# Recognition of an antibiotic biosynthesis monooxygenase by a minibinder

The target is an antibiotic biosynthesis monooxygenase from unclassified Syntrophaceae.

Target sequence: MIRVMIERHCQPGKEKQLRDLLLELRSVGMRQHGYITGETLREAENPSVFMVISTWITLEAWKVWQTSRQRLVVEEMIDCLLTETREVRVFVEDSEA

Starting binder sequence: GRELSAEERENLEEARAFGRLARIVLRILREKLGDDEELEAFFDRTPEDPEEFRRFLRRAGRFLREIDEDPDEKREEFRRFLRER

Predicted structure:
Amino acid sequence: MIRVMIERHCQPGKEKQLRDLLLELRSVGMRQHGYITGETLREAENPSVFMVISTWITLEAWKVWQTSRQRLVVEEMIDCLLTETREVRVFVEDSEA
Amino acid sequence: GRELSAEERENLEEARAFGRLARIVLRILREKLGDDEELEAFFDRTPEDPEEFRRFLRRAGRFLREIDEDPDEKREEFRRFLRER
């Protein structure tokens, strides 16, 4: 399993709109093959900072979603509400050989 | 037939997702433009071409990013774009 963490910095006053688009993004993403779960968090001291943590069966499943037409269309709108480019980090379980 | 293939079901879900996104975008644009007849007319005819819809989204996104800098000018520019479509 892998975890994907996406940090987004929302333009002040546009948090409701960003939340609506993030809900749509999850609605589309949760139907994708390999999706397990997701959650949306706000930074406690900087509530314009959003963190989405999703869990996928495999890196390949994430890559298929990452390049999907459905995701790209929603992400284009989301990006227009941000003050900077979203940050994407992908983590694998710390398991040894 | 009455049964849809896996690919046909996926295509139908994708079309429904575009419809949901269009409604969200319309709500956001109304908040910034107010009631605008050309905006409503655009969404009444619903773009069938995904590439045309994506081009619209990019223009709408630029408007949303820039409107707070010069609201009156940016609204007029976006309304002009809507008329020229």

All structures and binding effects described here are computed rather than measured.

## Round 1: R27G

Judged against the parent, meaning the best design so far, R27G is predicted to confer diminished binding. In the starting binder, R27 on helix 1 forms a salt bridge with target D20, although it also lies near the positive target K16. Glycine removes that bridge and tends to loosen helices, and either effect may contribute. The variant cannot be placed reliably on the target and is set aside.

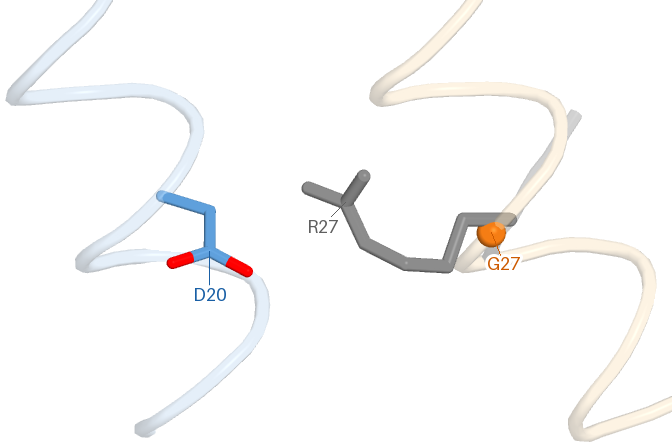
R27G beside target D20, with the old side chain in gray, the new residue in orange and the target in blue. Dashes in these pictures mark polar contacts in a single prediction; some don't hold up in repeat predictions, and the text doesn't count them.

## Round 2: R27K and R65E

What R27K and R65E produce together is much weaker predicted binding. Lysine preserves the positive charge at binder position 27. Glutamate reverses the charge at position 65 on helix 3, where arginine rests against target C80 and hydrogen-bonds to the backbone of target D79. Its carboxylate cannot donate that bond, but the binding mode is uncertain and neither replacement is tested alone.

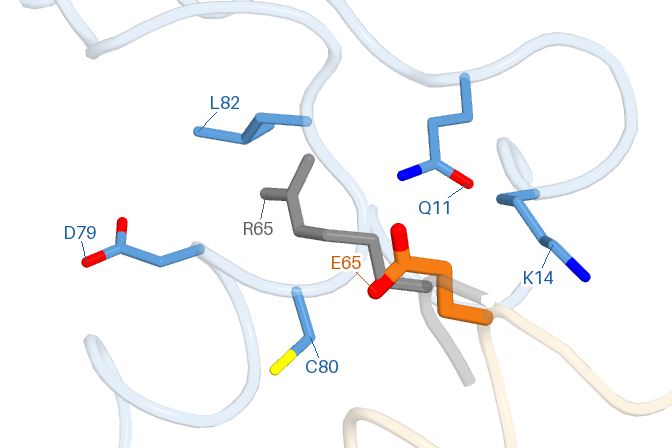
R65E with target Q11, K14, D79, C80 and L82.

## Round 3: E31R and L33F

Given E31R and L33F, both on helix 1, binding is expected to be greatly diminished. Binder E31 hydrogen-bonds to target Q17, while binder L33 has no consistent partner on the target. Arginine might disrupt the polar contact, or phenylalanine might disturb the binder's own packing. Without a dependable model of the complex, these possibilities remain open.

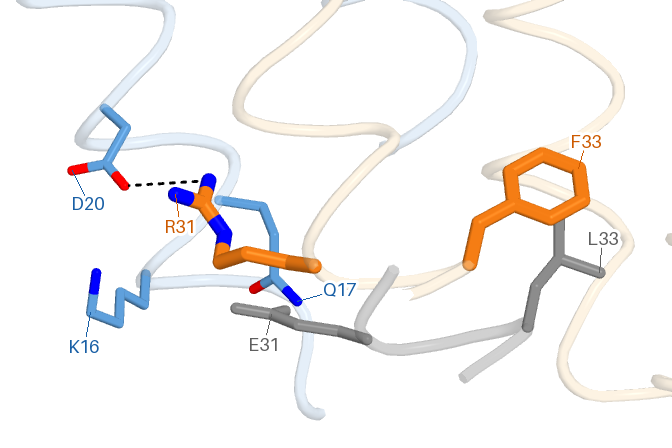
E31R and L33F with target K16, Q17 and D20.

## Round 4: L64A

With L64A, predicted binding is far looser than the parent's, and no clear docking arrangement emerges. Binder L64, on helix 3, hydrogen-bonds through its backbone to target K14. Alanine has the same backbone, so this contact alone does not explain the loss. The leucine side chain may help hold that part of the helix in position.

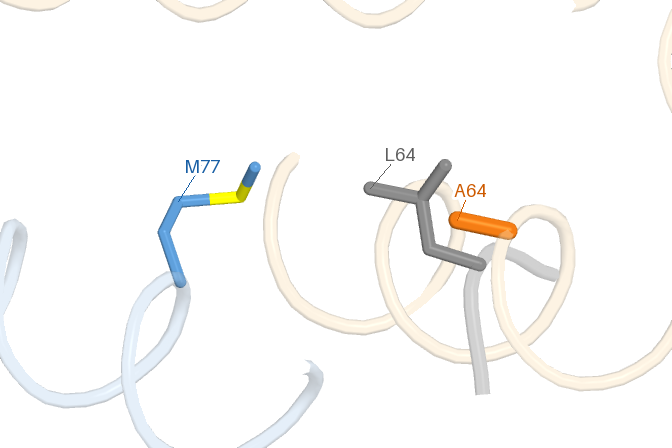
L64A with target M77.

## Round 5: R20T

The binder with R20T is predicted to bind less avidly than the parent. Binder R20, on helix 1, lies against target E24 and forms a salt bridge with it, despite the nearby positive charge of target R31. Threonine is short and neutral. Its placement is unresolved, but the outcome suggests that the attraction to E24 outweighs the repulsion from R31.

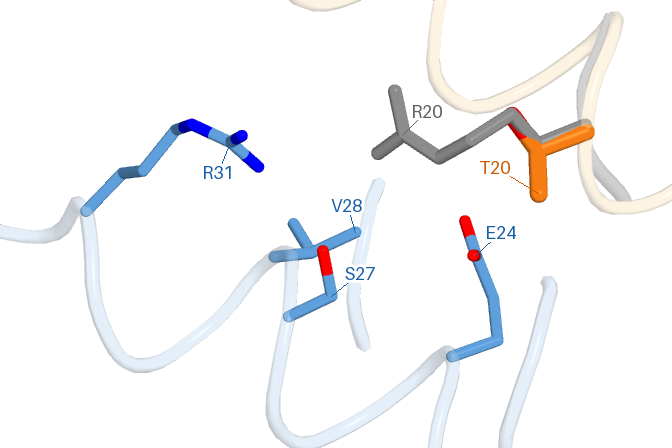
R20T with target E24, S27, V28 and R31.

## Round 6: R20N and I28V

Judged against the parent, R20N with I28V confers sharply diminished binding in the prediction. Asparagine cannot retain the salt bridge to target E24. Valine shortens binder I28, a helix 1 residue that nestles against target Q17 and L21. Charge pairing and nonpolar contact may both suffer, although the modelled complex is too uncertain to show this.

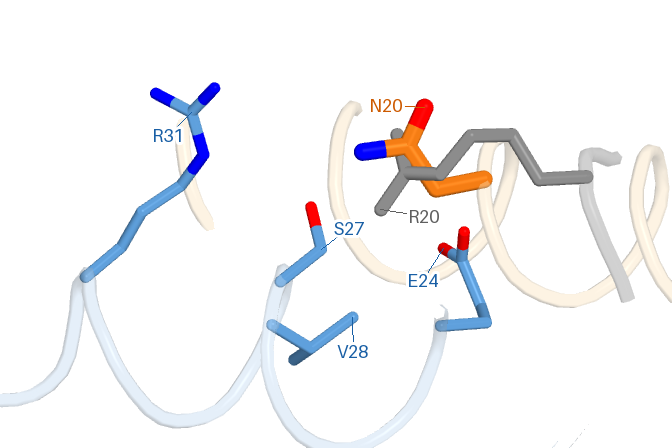
R20N with target E24, S27, V28 and R31.

## Round 7: V25Y

What V25Y produces is much weaker computed binding. Binder V25, on helix 1, presents a compact nonpolar side chain to target M77. Tyrosine brings a large ring and a polar hydroxyl, and the variant has no well-defined position on the target. A reasonable inference is that this site lacks room for it.

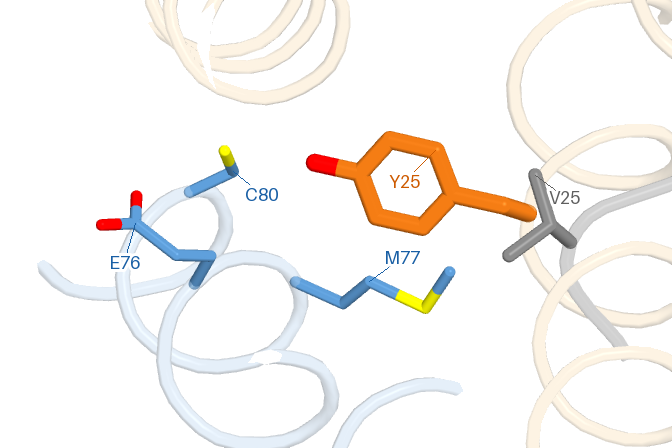
V25Y with target E76, M77 and C80.

## Round 8: L64D

Given L64D, binding is expected to fall steeply. Aspartate could in principle pair with target K14, the partner of the parent's backbone here, but no trustworthy complex results. Since alanine also fares poorly, loss of leucine's nonpolar bulk is a simpler explanation than the added charge.

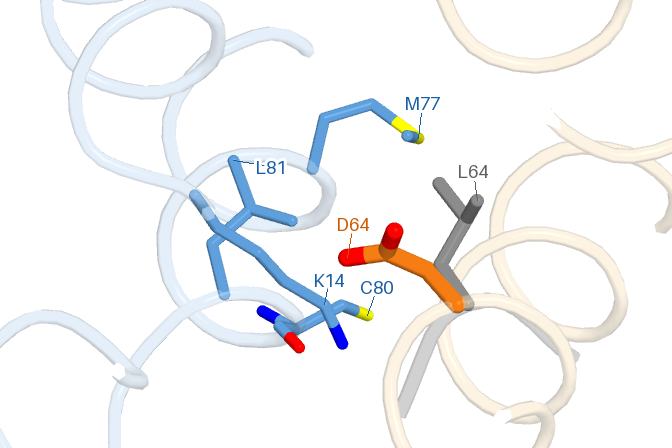
L64D laid onto the earlier design's pose, with target K14, M77, C80 and L81.

## Round 9: E13D and E14D

With E13D and E14D, predicted binding is about the same as the parent's. Both helix 1 side chains shorten while staying negative. Binder D13 loses the salt bridge to target R31 and only grazes target Q70. Binder D14 retains the bridge to target R69 and hydrogen-bonds to Q70, while binder E10 also pairs with R69. Gains and losses appear to cancel, and the starting design remains the parent.

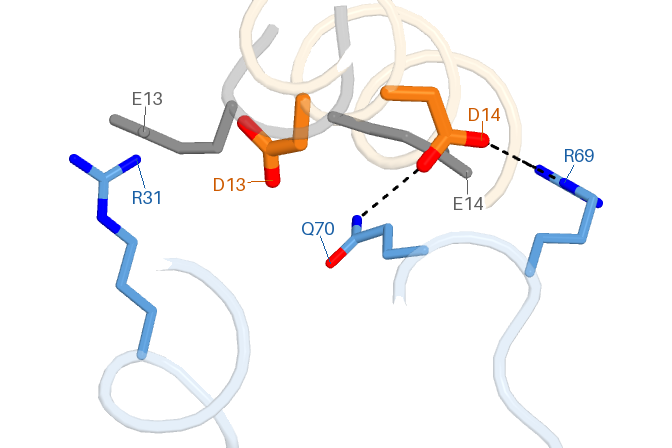
E13D and E14D with target R31, R69 and Q70.

## Round 10: R27I

The binder with R27I is expected to bind less avidly than the parent, and its orientation on the target is uncertain. Isoleucine supplies bulk that glycine lacks, yet neither can form a salt bridge with target D20. That shared deficiency plausibly accounts for both outcomes.

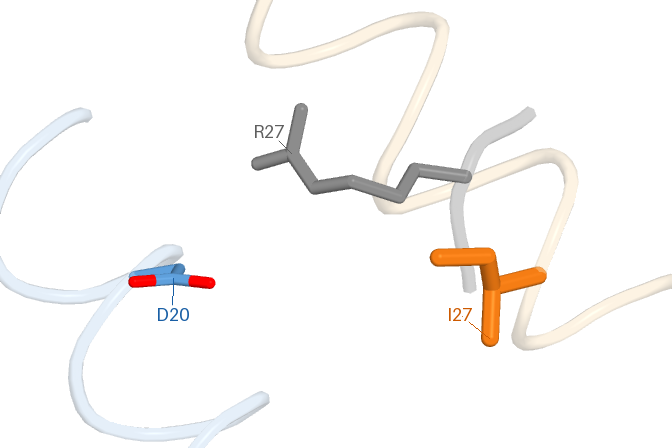
R27I with target D20.

## Round 11: K32E

Judged against the parent, K32E confers improved predicted binding. Binder K32, on helix 1, makes no persistent contact with the target, whereas E32 forms a salt bridge with target K14. The charge reversal appears to recruit an idle position by complementing a positive target loop residue. This variant becomes the parent.

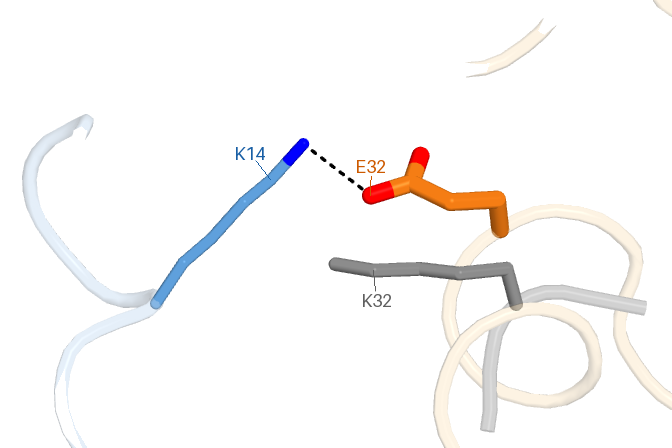
K32E with target K14.

## Round 12: L21F

What L21F produces is tighter modelled binding. In the current parent, binder L21 on helix 1 only brushes target L21, V73 and V74. Phenylalanine sits firmly against these residues and also reaches target M77. The larger ring seems to fill a hydrophobic space that leucine leaves partly empty. L21F is carried forward with K32E.

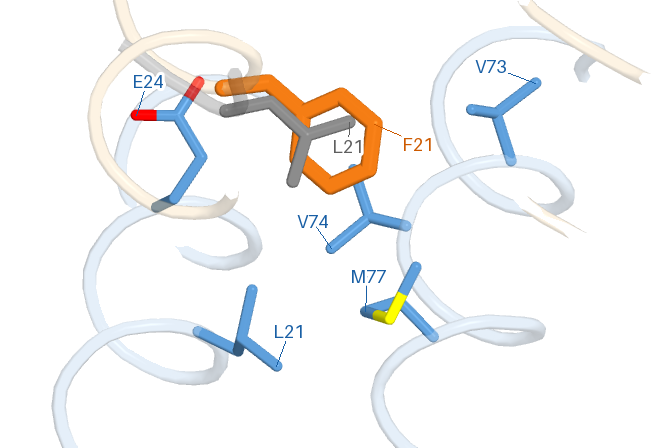
Binder L21F with target L21, E24, V73, V74 and M77.

## Round 13: E14R and E32F

Given E14R and E32F, binding is expected to improve. Binder position 14 leans against target Q70 both before and after. At position 32, a salt bridge to target K14 and a hydrogen bond to target Q17 give way to ring contacts with the same residues, whose methylene groups offer nonpolar surface.

Elsewhere, binder F21 gains contact with target E24, and the backbone of binder L64 regains its hydrogen bond to target K14. The fit may be closer overall, but neither replacement can be credited alone. The new parent carries E14R, L21F and F32.

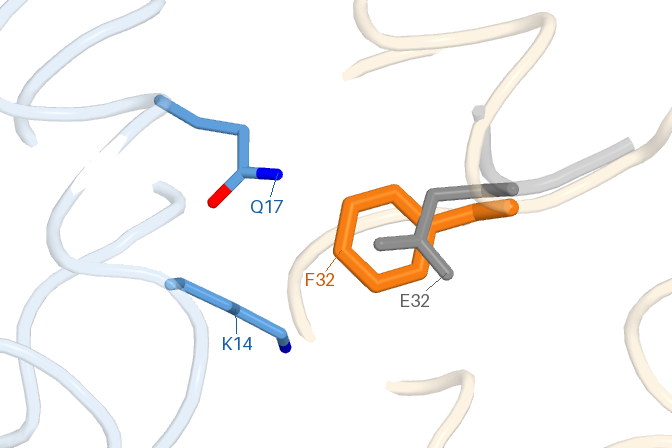
E32F with target K14 and Q17.

## Round 14: R14E and R65D

With R14E and R65D, predicted binding is far looser than the parent's. Binder R14 adjoins target Q70, and binder R65 lies against target C80. Both become acidic, and no reliable bound arrangement is found. Earlier parents accommodate E14, which casts suspicion on D65 without isolating its effect.

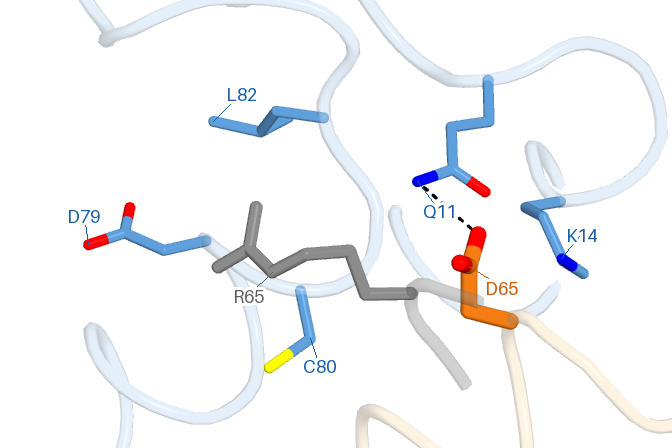
R65D with target Q11, K14, D79, C80 and L82.

## Round 15: G61A and R65H

The binder with G61A and R65H is predicted to bind much less avidly than the parent. On helix 3, alanine presses against target M77 and C80, which glycine only skims. Histidine exchanges arginine's packing against C80 for hydrogen bonds to target Q11 and the C80 backbone.

Meanwhile, binder R14, R20 and I24 lose their packing against target Q70, E24 and L21, respectively. The new helix 3 contacts may shift the binder at the expense of helix 1, and the pair is not retained.

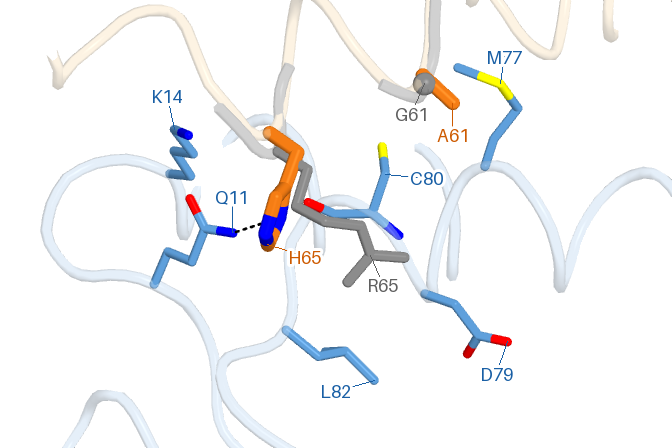
G61A and R65H with target Q11, K14, M77, D79, C80 and L82.

## Round 16: R20E and F32I

Judged against the parent, R20E with F32I confers greatly diminished computed binding. Binder E20 places a negative charge near target E24, turning a salt bridge into a likely repulsion. Binder I32 makes only glancing contact with target Q17 and no longer covers target K14. Binder E13 also loses its packing against target R31, and binder L64 its backbone bond to K14. Both replacements may contribute, and neither is kept.

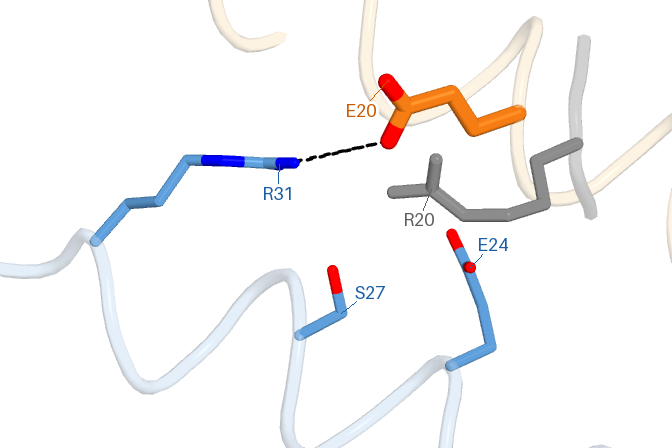
R20E with target E24, S27 and R31.

## Round 17: R65M

What R65M produces is much weaker predicted binding, so the parent stands. Methionine rests against target C80 as arginine does, and the contacts therefore do not explain the difference. Arginine's charge or hydrogen-bonding capacity may matter. This would fit the poor outcomes with glutamate, aspartate and histidine here, although only methionine is tested alone.

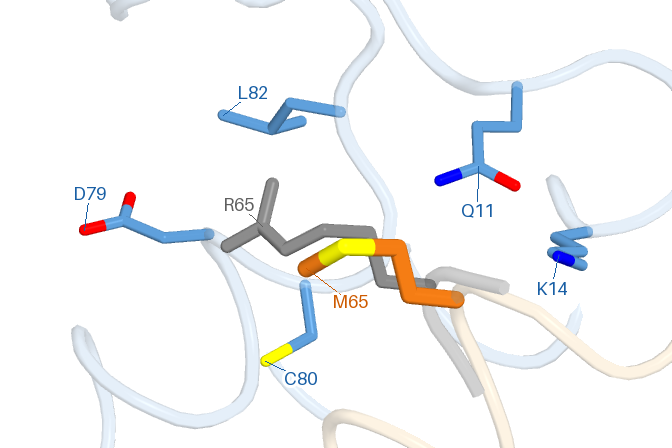
R65M with target Q11, K14, D79, C80 and L82.

## The design with E14R, L21F and K32F

The best design is the one from round 13, which differs from the start by E14R, L21F and K32F. Its predicted binding is far better than the starting binder's, and its interface is modelled with confidence.

Final binder sequence: GRELSAEERENLERARAFGRFARIVLRILREFLGDDEELEAFFDRTPEDPEEFRRFLRRAGRFLREIDEDPDEKREEFRRFLRER

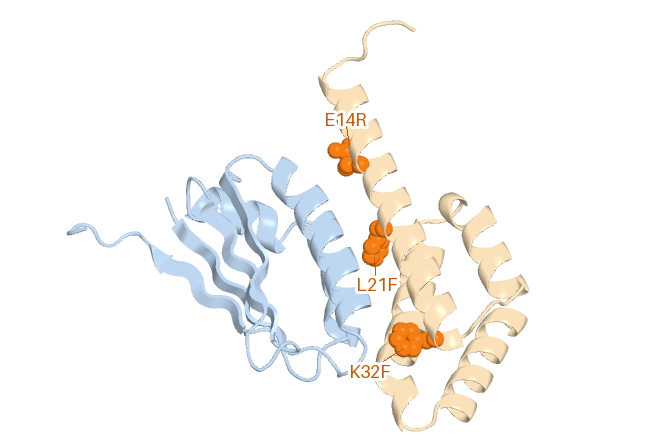
The whole final complex, with the target in pale blue, the binder in pale orange and the side chains that differ from the start as orange spheres.

## What the target asks of a binder

The predictions favor a hydrophobic center with carefully matched side-chain sizes. Binder F21 spans target L21, V73, V74 and M77. Around it, binder I24 and I28 meet target L21, binder V25 and L57 meet target M77, and binder L64 meets target L81. An aromatic ring suits position 21, whereas position 25 prefers valine to tyrosine and position 64 prefers leucine to alanine or aspartate. Position 32 does well to engage target K14, either with glutamate or, in the best design and alongside R14, with phenylalanine.

Around this center, the predictions favor complementary charges, most clearly binder R20 opposite target E24 and binder R27 opposite target D20. In the final model, binder E13, E31, R54 and D68 also pair with target R31, K16, E76 and K14, respectively, although their individual contributions are not isolated. Position 65 favors arginine over every alternative tried.

The predictions argue against removing the arginines at binder positions 20, 27 and 65, crowding position 25 or trimming position 64. They also disfavor new contacts on helix 3 that come at the cost of packing along helix 1.